The target is the outer-membrane lipoprotein LolB: MKHAPVILVCLMLMLQGCATQPDRAPTEPGRSAEAISNWILTGKLGVTRGKRRDFVAINRWNQEGNRYDIQLSSTLFGLGAARLSGSHDRVILEQGDERYVANNPEALIEDALGLALPLQALQWWVRGLPAPEQPAIRIRTSDDGQARLFTQHGWQVKLSRFQRHHGFELPGRIDLQRENLHIRLVITSWHLN

The starting nanobody, numbered sequentially along its chain, is: EVQLQASGGGFVQPGGSLRLSCAASGYTSGIYAMGWFRQAPGKEREFVSAINLRLPNKTYYADSVKGRFTISRDNSKNTVYLQMNSLRAEDTATYYCAPSTFILNPYNEESYDYWGQGTQVTVSS

Modelled complex:
């Protein structure tokens, strides 16, 4: 009898202590996802426009500061590999023997693939962060607390399936909606350098 | 309204040549590619060739036509051409062209928005 009340009080105190100290939360500035500047991810990009759906594998997305190197392939009908590399003001797209150079990565991706992919903002969203150039608006958390939603750069953004990777809470799924276009990125692995 | 005009088919002997053309109208923006598909009687429609309308020299070919067929476009029009050389009996089919606003998989017929009437190509001795 005397041991059960002490054990219960200790458990309740430890739970209350852990639950009531939000300053230990993952939002700590020194450990925030903003500190992640180098990574490698793999995943799958699903694109839906009206009734049409297609999928692209992200075989490797290597990011080093502002520089990226993204290797893509389609899983259907033997579509070849494509490689997208560059920075915010220069991009190279390679596919087979073809090579295209531009100074606007989003425009090149749209011209090459018919996809309005917001690559510069996506580099932040994959880390669970809004992009810094514009304020995010309508920022909210889902009723179950498992998703973060906001609007930025004209996209409705939903970040979900958060899991811990190397001490950071990172989304496993990013949903982007604009008009009749829906883009879903499912991240299958992370390597933080 | 979208209109597709595929033309240039006909009868030709093996080893001969034909040039197909396709014009798409009714699309004022958002067309990123034009594709050619073919269907022989009793067979499924199959990919032949496609061309990106936004980037220079970005073309796609089925393995069975590489080196024999050349796709091209008129930069001033939404018109594409398919030059078919060294034609074989197996190239006999109805040829269809279609526009796409979605080019992630140019080999997939489901990537194309609208199919007009085809043009018949017959390769026979």
């Amino acid at each position: 009898m005397k041991h059960a009340p002490v054990i219960l009080v200790c458990l309740m105190l430890m739970l209350q202590g852990c639950a009531t100290q939000p300053d230990r939360a993952p939002t700590e500035p020194g450990r925030s996802a903003e500190a992640i500047s180098n990574w490698i991810l793999t995943g799958k990009l699903g694109v839906t426009r009206g009734k049409r759906r297609d999928f692209v594998a992200i075989n490797r997305w290597n990011q080093e500061g502002n520089r990226y190197d993204i290797q893509l392939s389609s899983t259907l009908f033997g579509l070849g590999a494509a490689r997208l590399s560059g920075s915010h003001d220069r991009v190279i797209l390679e596919q087979g023997d073809e090579r295209y150079v531009a100074n606007n990565p989003e425009a090149l991706i749209e011209d090459a693939l018919g996809l309005a992919l917001p690559l510069q903002a996506l580099q932040w969203w994959v880390r669970g962060l809004p992009a810094p150039e514009q304020p995010a608006i309508r920022i909210r958390t889902s009723d179950d607390g498992q998703a973060r939603l906001f609007t930025q750069h004209g996209w409705q953004v939903k970040l979900s399936r958060f899991q811990r990777h190397h001490g950071f809470e990172l989304p496993g799924r990013i949903d982007l909606q604009r008009e009749n276009l829906h883009i879903r990125l499912v991240i299958t692995s992370w390597h933080l350098n | 309204e979208v209109q597709l005009q595929a033309s240039g088919g006909g009868f030709v002997q093996p080893g001969g040549s034909l040039r197909l053309s396709c014009a798409a109208s009714g699309y004022t923006s958002g067309i990123y590619a034009m594709g050619w598909f073919r269907q022989a009687p009793g067979k499924e429609r199959e990919f032949v060739s496609a061309i990106n309308l936004r980037l220079p020299n970005k073309t796609y070919y089925a393995d069975s036509v590489k080196g024999r067929f050349t796709i091209s476009r008129d930069n001033s029009k939404n018109t594409v051409y398919l030059q078919m050389n060294s034609l074989r009996a197996e190239d006999t089919a109805t040829y269809y062209c279609a526009p796409s606003t979605f080019i992630l998989n140019p080999y997939n017929e489901e990537s194309y928005d609208y199919w007009g009437q085809g043009t018949q190509v017959t390769v026979s001795s």

All structures and effects described here are model predictions, and none has been tested in the laboratory.

## Round 1: Thr59→Ile + Tyr107→Gly

The binder's Thr59, in CDR2, only grazes LolB's Glu98, while Tyr107, in CDR3, rests against LolB's Leu79. Relative to the starting design, the double mutant is predicted to bind better, and it becomes the reference.

Ile59 makes no lasting contact, and Gly107 just brushes target Phe77. Elsewhere, binder Phe102 reaches target Gly114 and binder Asn105 hydrogen-bonds to target Ser74, although Lys58 loses its salt bridge to target Glu98. Glycine may let CDR3 settle more comfortably, but either mutation could be responsible.

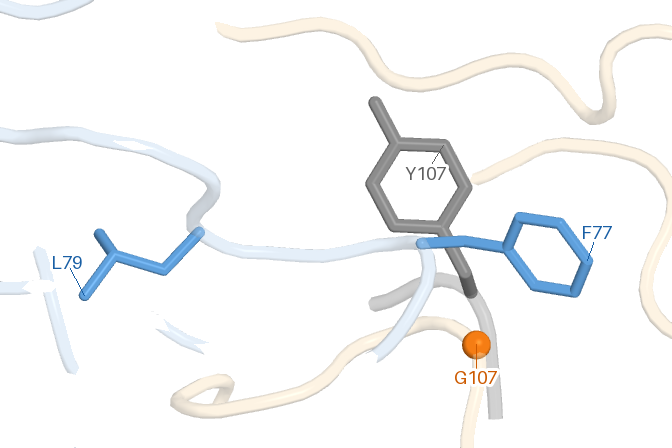
Tyr107→Gly beside LolB's Phe77 and Leu79, with the old side chain gray, the new one orange and target residues blue. Only one of the repeated predictions is pictured each time, with dashes for its possible hydrogen bonds; the text counts only contacts that most of the models share.

## Round 2: Asn105→His

In CDR3, Asn105 hydrogen-bonds to LolB's Asp54, Ser74 and the Phe55 backbone, and lies against Leu76. The histidine variant loses predicted affinity and is set aside.

Histidine keeps most of these contacts, but its backbone no longer bonds to Asp54. The binder's Thr101 and Phe102 also let go of target Arg49 and Gly114, respectively. The larger ring may nudge the loop out of position.

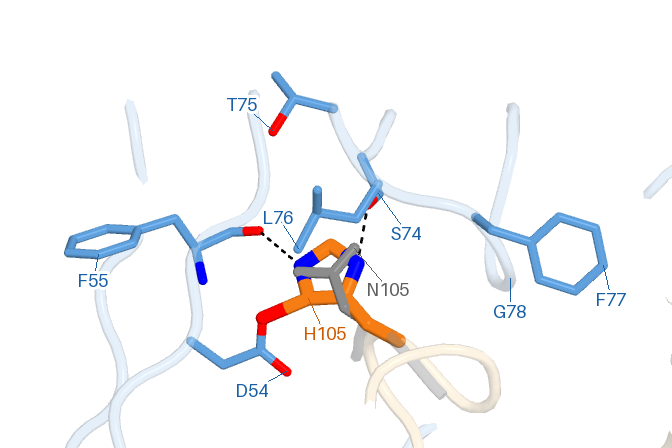
Asn105→His with LolB's Asp54, Phe55, Ser74 and Leu76.

## Round 3: Asn52→Asp + Tyr114→Arg

The binder's Asn52, in CDR2, hydrogen-bonds to the backbone of LolB's Asp111 and Ala112, while its Tyr114, in CDR3, skims LolB's Arg52. Once both mutations are introduced, the modelled interaction weakens sharply, and the reference stands.

No reliable bound structure emerges. Aspartate lacks asparagine's hydrogen-bond donor, and both new residues would sit near like charges on the target, so either could be at fault.

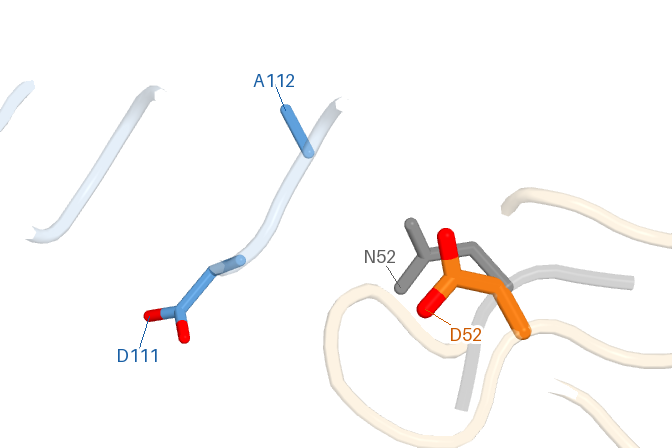
Asn52→Asp next to LolB's Asp111 and Ala112.

## Round 4: Tyr32→Asn

Tyr32, in CDR1, hydrogen-bonds to LolB's Glu110 and leans on Asp111 and Gly114. Introducing asparagine increases the predicted affinity, making this the new reference.

Asn32 bonds to the Asp111 backbone and stays against Gly114. In CDR3, Phe102 gains contact with target Leu115, and the binder's own Glu110 with target Arg53. A compact amide may suit this helix end, where backbone carbonyls are typically available, and allow a closer approach.

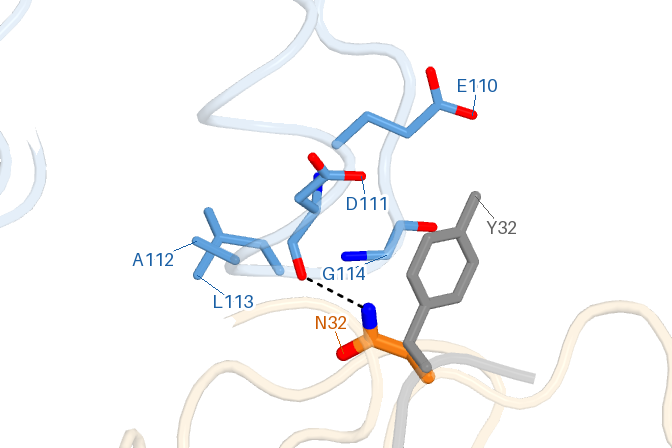
Tyr32→Asn facing LolB's Glu110, Asp111 and Gly114.

## Round 5: Leu104→Met

Leu104, in CDR3, nestles among LolB's Val47, Asp54, Phe55, Val56 and Leu113, with its backbone bonded to Asp54. Compared with the reference, the methionine variant is expected to bind worse and is not kept.

Methionine touches the same residues, and binder Ser111 even adds a backbone bond to target Arg53. The contacts do not explain the decline.

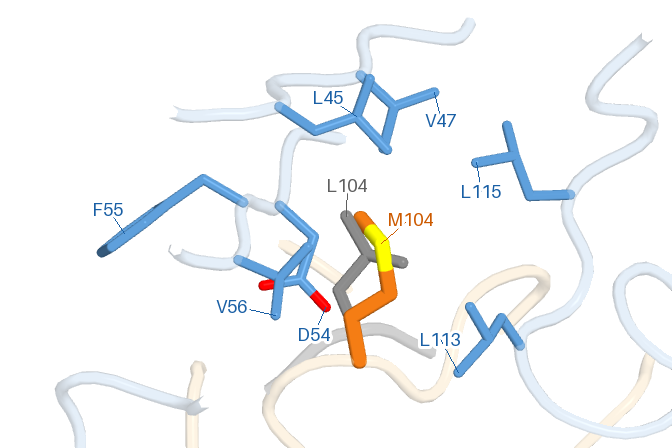
Leu104→Met among LolB's Val47, Asp54, Phe55, Val56 and Leu113.

## Round 6: Asn57→Ile

Asn57, in CDR2, makes only glancing contact with LolB's Glu98 and Tyr100. The isoleucine variant loses much of its predicted affinity and is dropped.

The complex can no longer be modelled with confidence. Asparagine tolerates backbone angles that β-branched isoleucine resists, so its role may be to shape the loop.

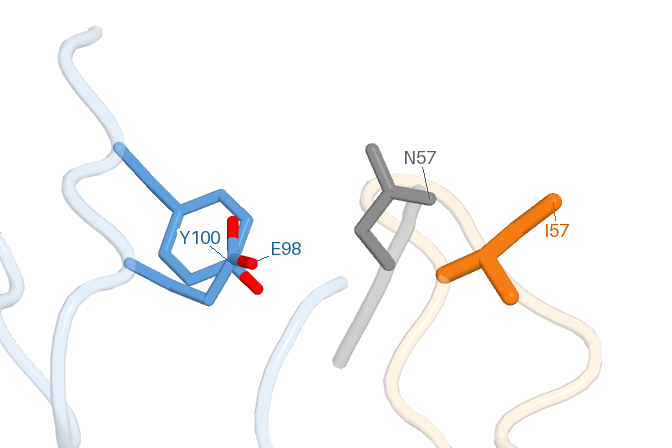
Asn57→Ile near LolB's Glu98 and Tyr100.

## Round 7: Arg54→Glu

The binder's Arg54, in CDR2, forms a salt bridge with LolB's Asp111. With glutamate in its place, the computed interaction weakens greatly, and the reference is unchanged.

The variant finds no dependable binding position. Reversing the charge probably turns attraction to Asp111 into repulsion.

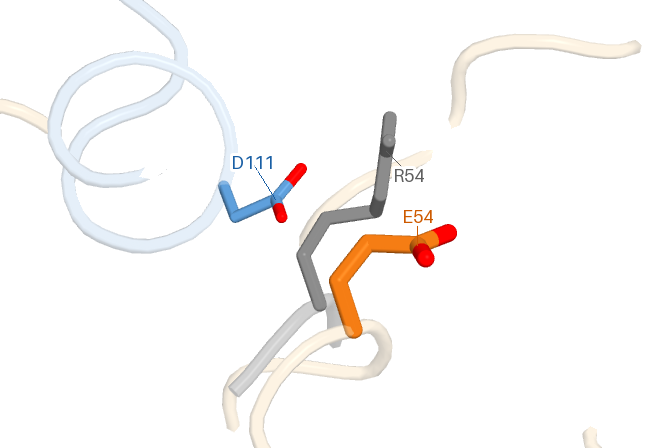
Arg54→Glu opposite LolB's Asp111.

## Round 8: Ile103→Asn

Ile103, in CDR3, rests on LolB's Leu113, and their backbones share a hydrogen bond. Introducing asparagine raises the predicted affinity, and the mutation joins the reference.

The backbone bond survives while the side-chain packing disappears, and binder Lys58 now touches target Ala112. The contacts offer no clear reason for the gain, but suggest that the backbone matters more here than a hydrophobic side chain.

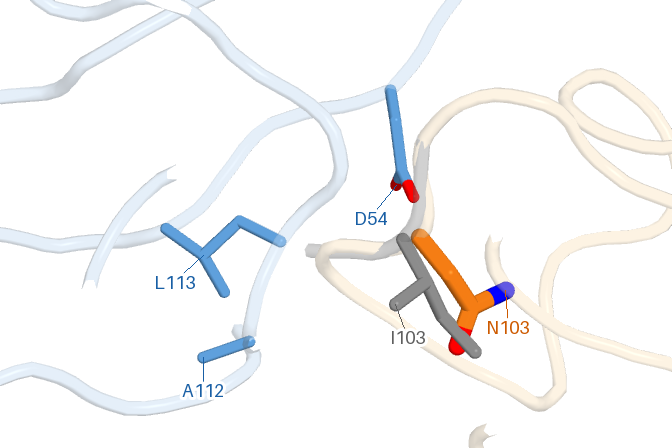
Ile103→Asn alongside LolB's Asp54, Ala112 and Leu113.

## Round 9: Leu55→Phe + Lys58→Thr

In CDR2, Leu55 fits among LolB's Tyr100, Leu108, Asp111 and Ala112. Lys58 hydrogen-bonds to LolB's Gln95 and, through its backbone, to Tyr100, and touches Ala112. Relative to the reference, this pair is predicted to bind far worse and is discarded.

Phe55 keeps the same neighbors, while Thr58 bonds only to Tyr100. Binder Pro56 loses its hold on Tyr100, and binder Asn52 its bond to the Asp111 backbone. The bulkier ring may push CDR2 away, though threonine could also contribute.

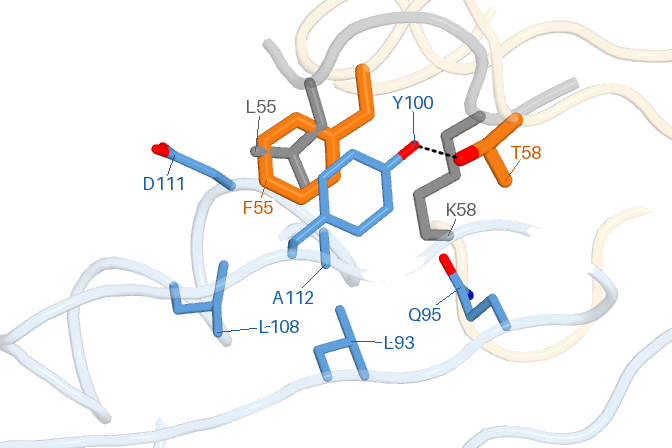
Leu55→Phe + Lys58→Thr with LolB's Gln95, Tyr100, Leu108, Asp111 and Ala112.

## Round 10: Leu104→Met

This mutation returns in a binder that now carries Asn103, where Leu104 contacts LolB's Val47, Asp54, Phe55, Val56 and Leu115. The variant roughly keeps its predicted affinity, so leucine stays.

Met104 additionally reaches target Leu45 and Leu113, without evident benefit. The contrast with round 5 suggests that a mutation's effect depends on its neighbors.

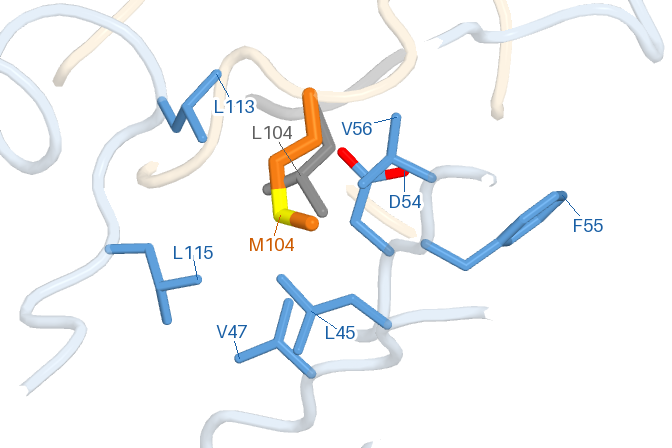
Leu104→Met among LolB's Leu45, Val47, Val56, Leu113 and Leu115.

## Round 11: Arg54→Tyr + Leu104→Ile

The binder's Arg54 pairs with LolB's Asp111, and its Leu104 occupies the hydrophobic patch around LolB's Val47 and Val56. Once these mutations are introduced, the modelled interaction weakens substantially, and neither is retained.

Tyr54 touches Asp111 but cannot form a salt bridge. Ile104 loses target Phe55 and Leu115, along with the backbone bond to target Asp54. Lost charge and altered branching are both plausible causes.

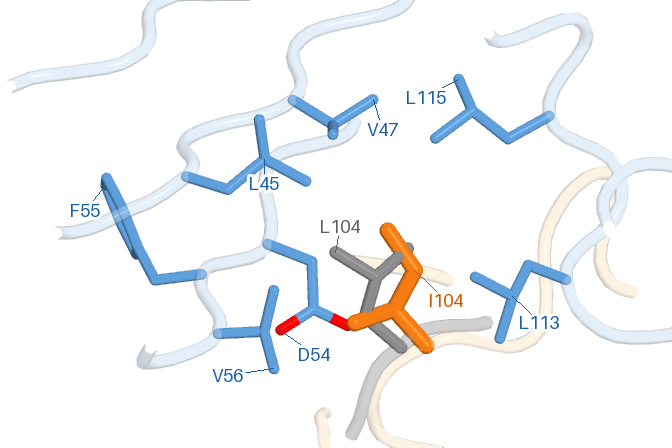
Leu104→Ile with LolB's Val47, Asp54, Phe55, Val56 and Leu115.

## Round 12: Lys58→Asn

The binder's Lys58 bonds to LolB's Gln95 and Tyr100 and touches Ala112. Introducing asparagine leaves the predicted affinity essentially unchanged, and lysine is kept.

Asn58 retains only the Gln95 bond. Binder Leu55 slips off target Leu108, while binder Asn103 gains a bond to the target's Ala112 backbone. Positive charge seems dispensable here, perhaps provided the side chain still reaches Gln95.

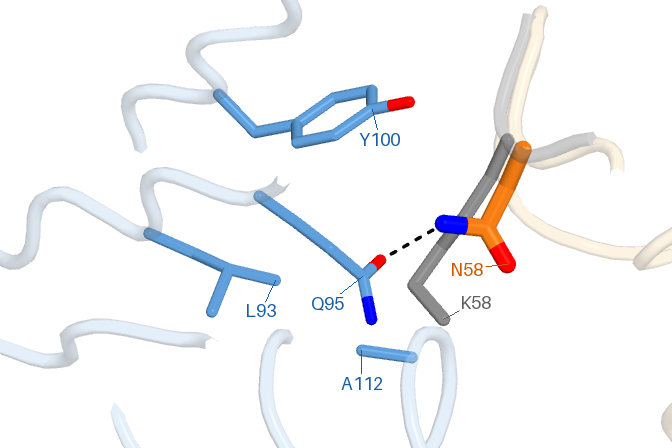
Lys58→Asn near LolB's Gln95, Tyr100 and Ala112.

## Round 13: Asn105→Trp + Tyr112→Thr

In CDR3, Asn105 bonds to LolB's Ser74 and, through its backbone, to Asp54, while Tyr112 lightly touches LolB's Arg52. Compared with the reference, the double mutant is expected to bind much worse and is set aside.

No trustworthy complex is obtained. Together with the histidine result, this suggests little room for a ring at position 105, although Thr112 may share the blame.

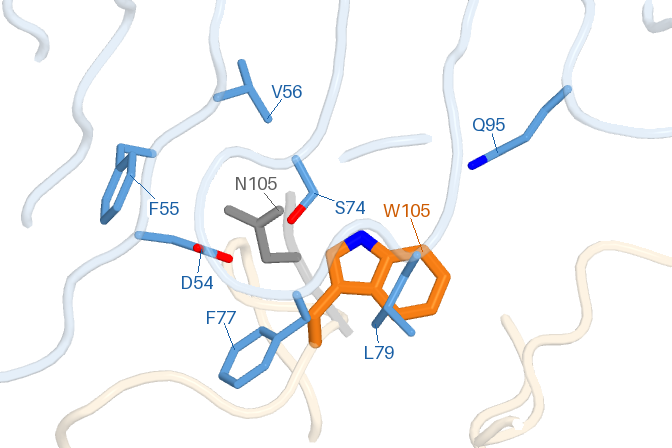
Asn105→Trp, overlaid on the reference pose, with LolB's Asp54, Val56, Ser74 and Phe77.

## Round 14: Asp113→Glu

The binder's Asp113, in CDR3, lies against LolB's Arg52. The glutamate variant has about the same predicted affinity and is not carried forward.

Glu113 makes the same contact, and binder Tyr112 adds a backbone bond to Arg52. With the charge preserved, the extra length apparently matters little.

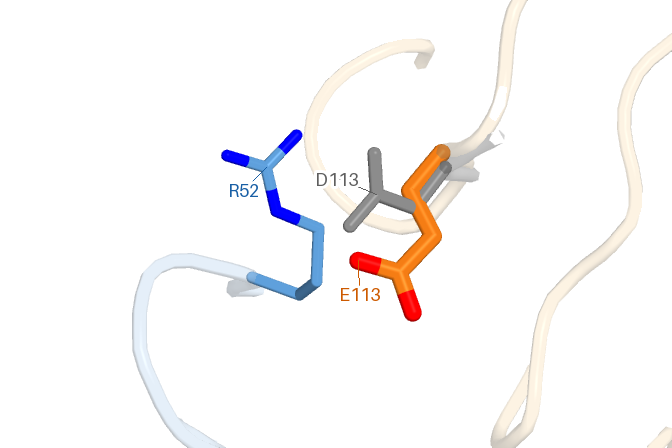
Asp113→Glu beside LolB's Arg52.

## Round 15: Asn32→Tyr

The binder's Asn32 bonds to LolB's Asp111 backbone and touches Gly114. Once the original tyrosine is restored, the computed interaction weakens, so asparagine remains.

Tyr32 recovers its bond to target Glu110 and several contacts appear elsewhere, but binder Leu104 loses its backbone bond to target Asp54. As in round 4, the smaller residue seems to seat the binder better.

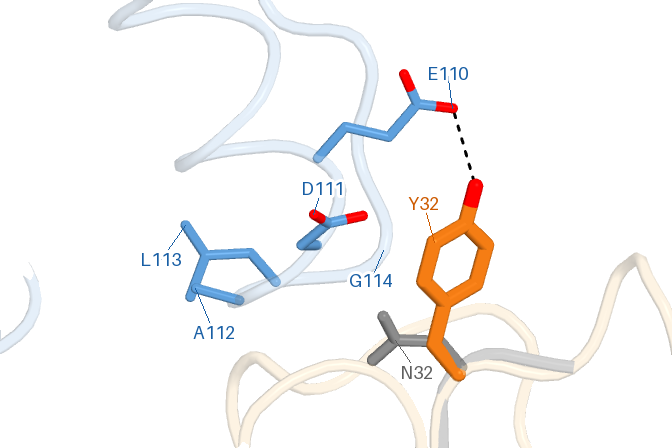
Asn32→Tyr facing LolB's Glu110, Asp111 and Gly114.

## The resulting design

The best design, from round 8, carries Tyr32→Asn + Thr59→Ile + Ile103→Asn + Tyr107→Gly. It has a confidently modelled interface and is predicted to bind far better than the starting nanobody.

Its sequence is: EVQLQASGGGFVQPGGSLRLSCAASGYTSGINAMGWFRQAPGKEREFVSAINLRLPNKIYYADSVKGRFTISRDNSKNTVYLQMNSLRAEDTATYYCAPSTFNLNPGNEESYDYWGQGTQVTVSS

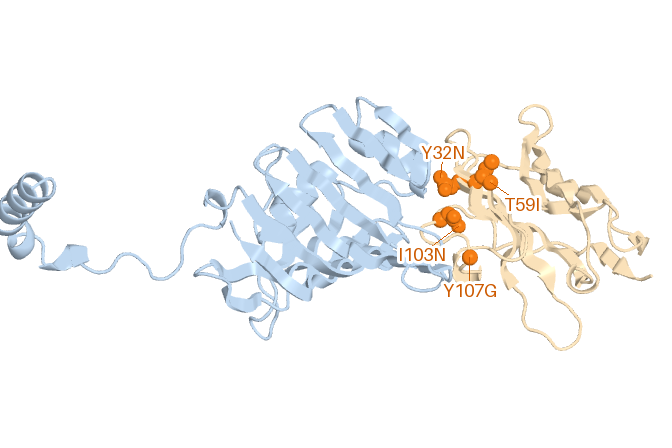
The final complex, with LolB pale blue, the binder pale orange and side chains that differ from the start as orange spheres.

## What LolB wants from a binder

At the target helix around Asp111, the predictions favor small amides that bond to the backbone, at binder positions 32 and 52, and a positive charge at 54. Leu55 supplies hydrophobic packing, Asn57 probably shapes the loop, and position 58 accepts lysine or asparagine facing target Gln95.

In CDR3, the models place Phe102 and Leu104 against the patch around target Val47 and Leu115. They favor asparagine at 103 and 105, where the binder's backbone bonds to target Leu113 and Asp54, and accept either acidic residue at 113. Gly107 and Ile59 are favored only as a pair.

The predictions argue against a negative charge near target Asp111, isoleucine at 57, and rings at 32 or 105. Phenylalanine at 55 and isoleucine at 104 are suspect, though neither was tried alone. Overall, compact residues that preserve backbone hydrogen bonds tend to fare better in these models than larger ones that merely add contacts.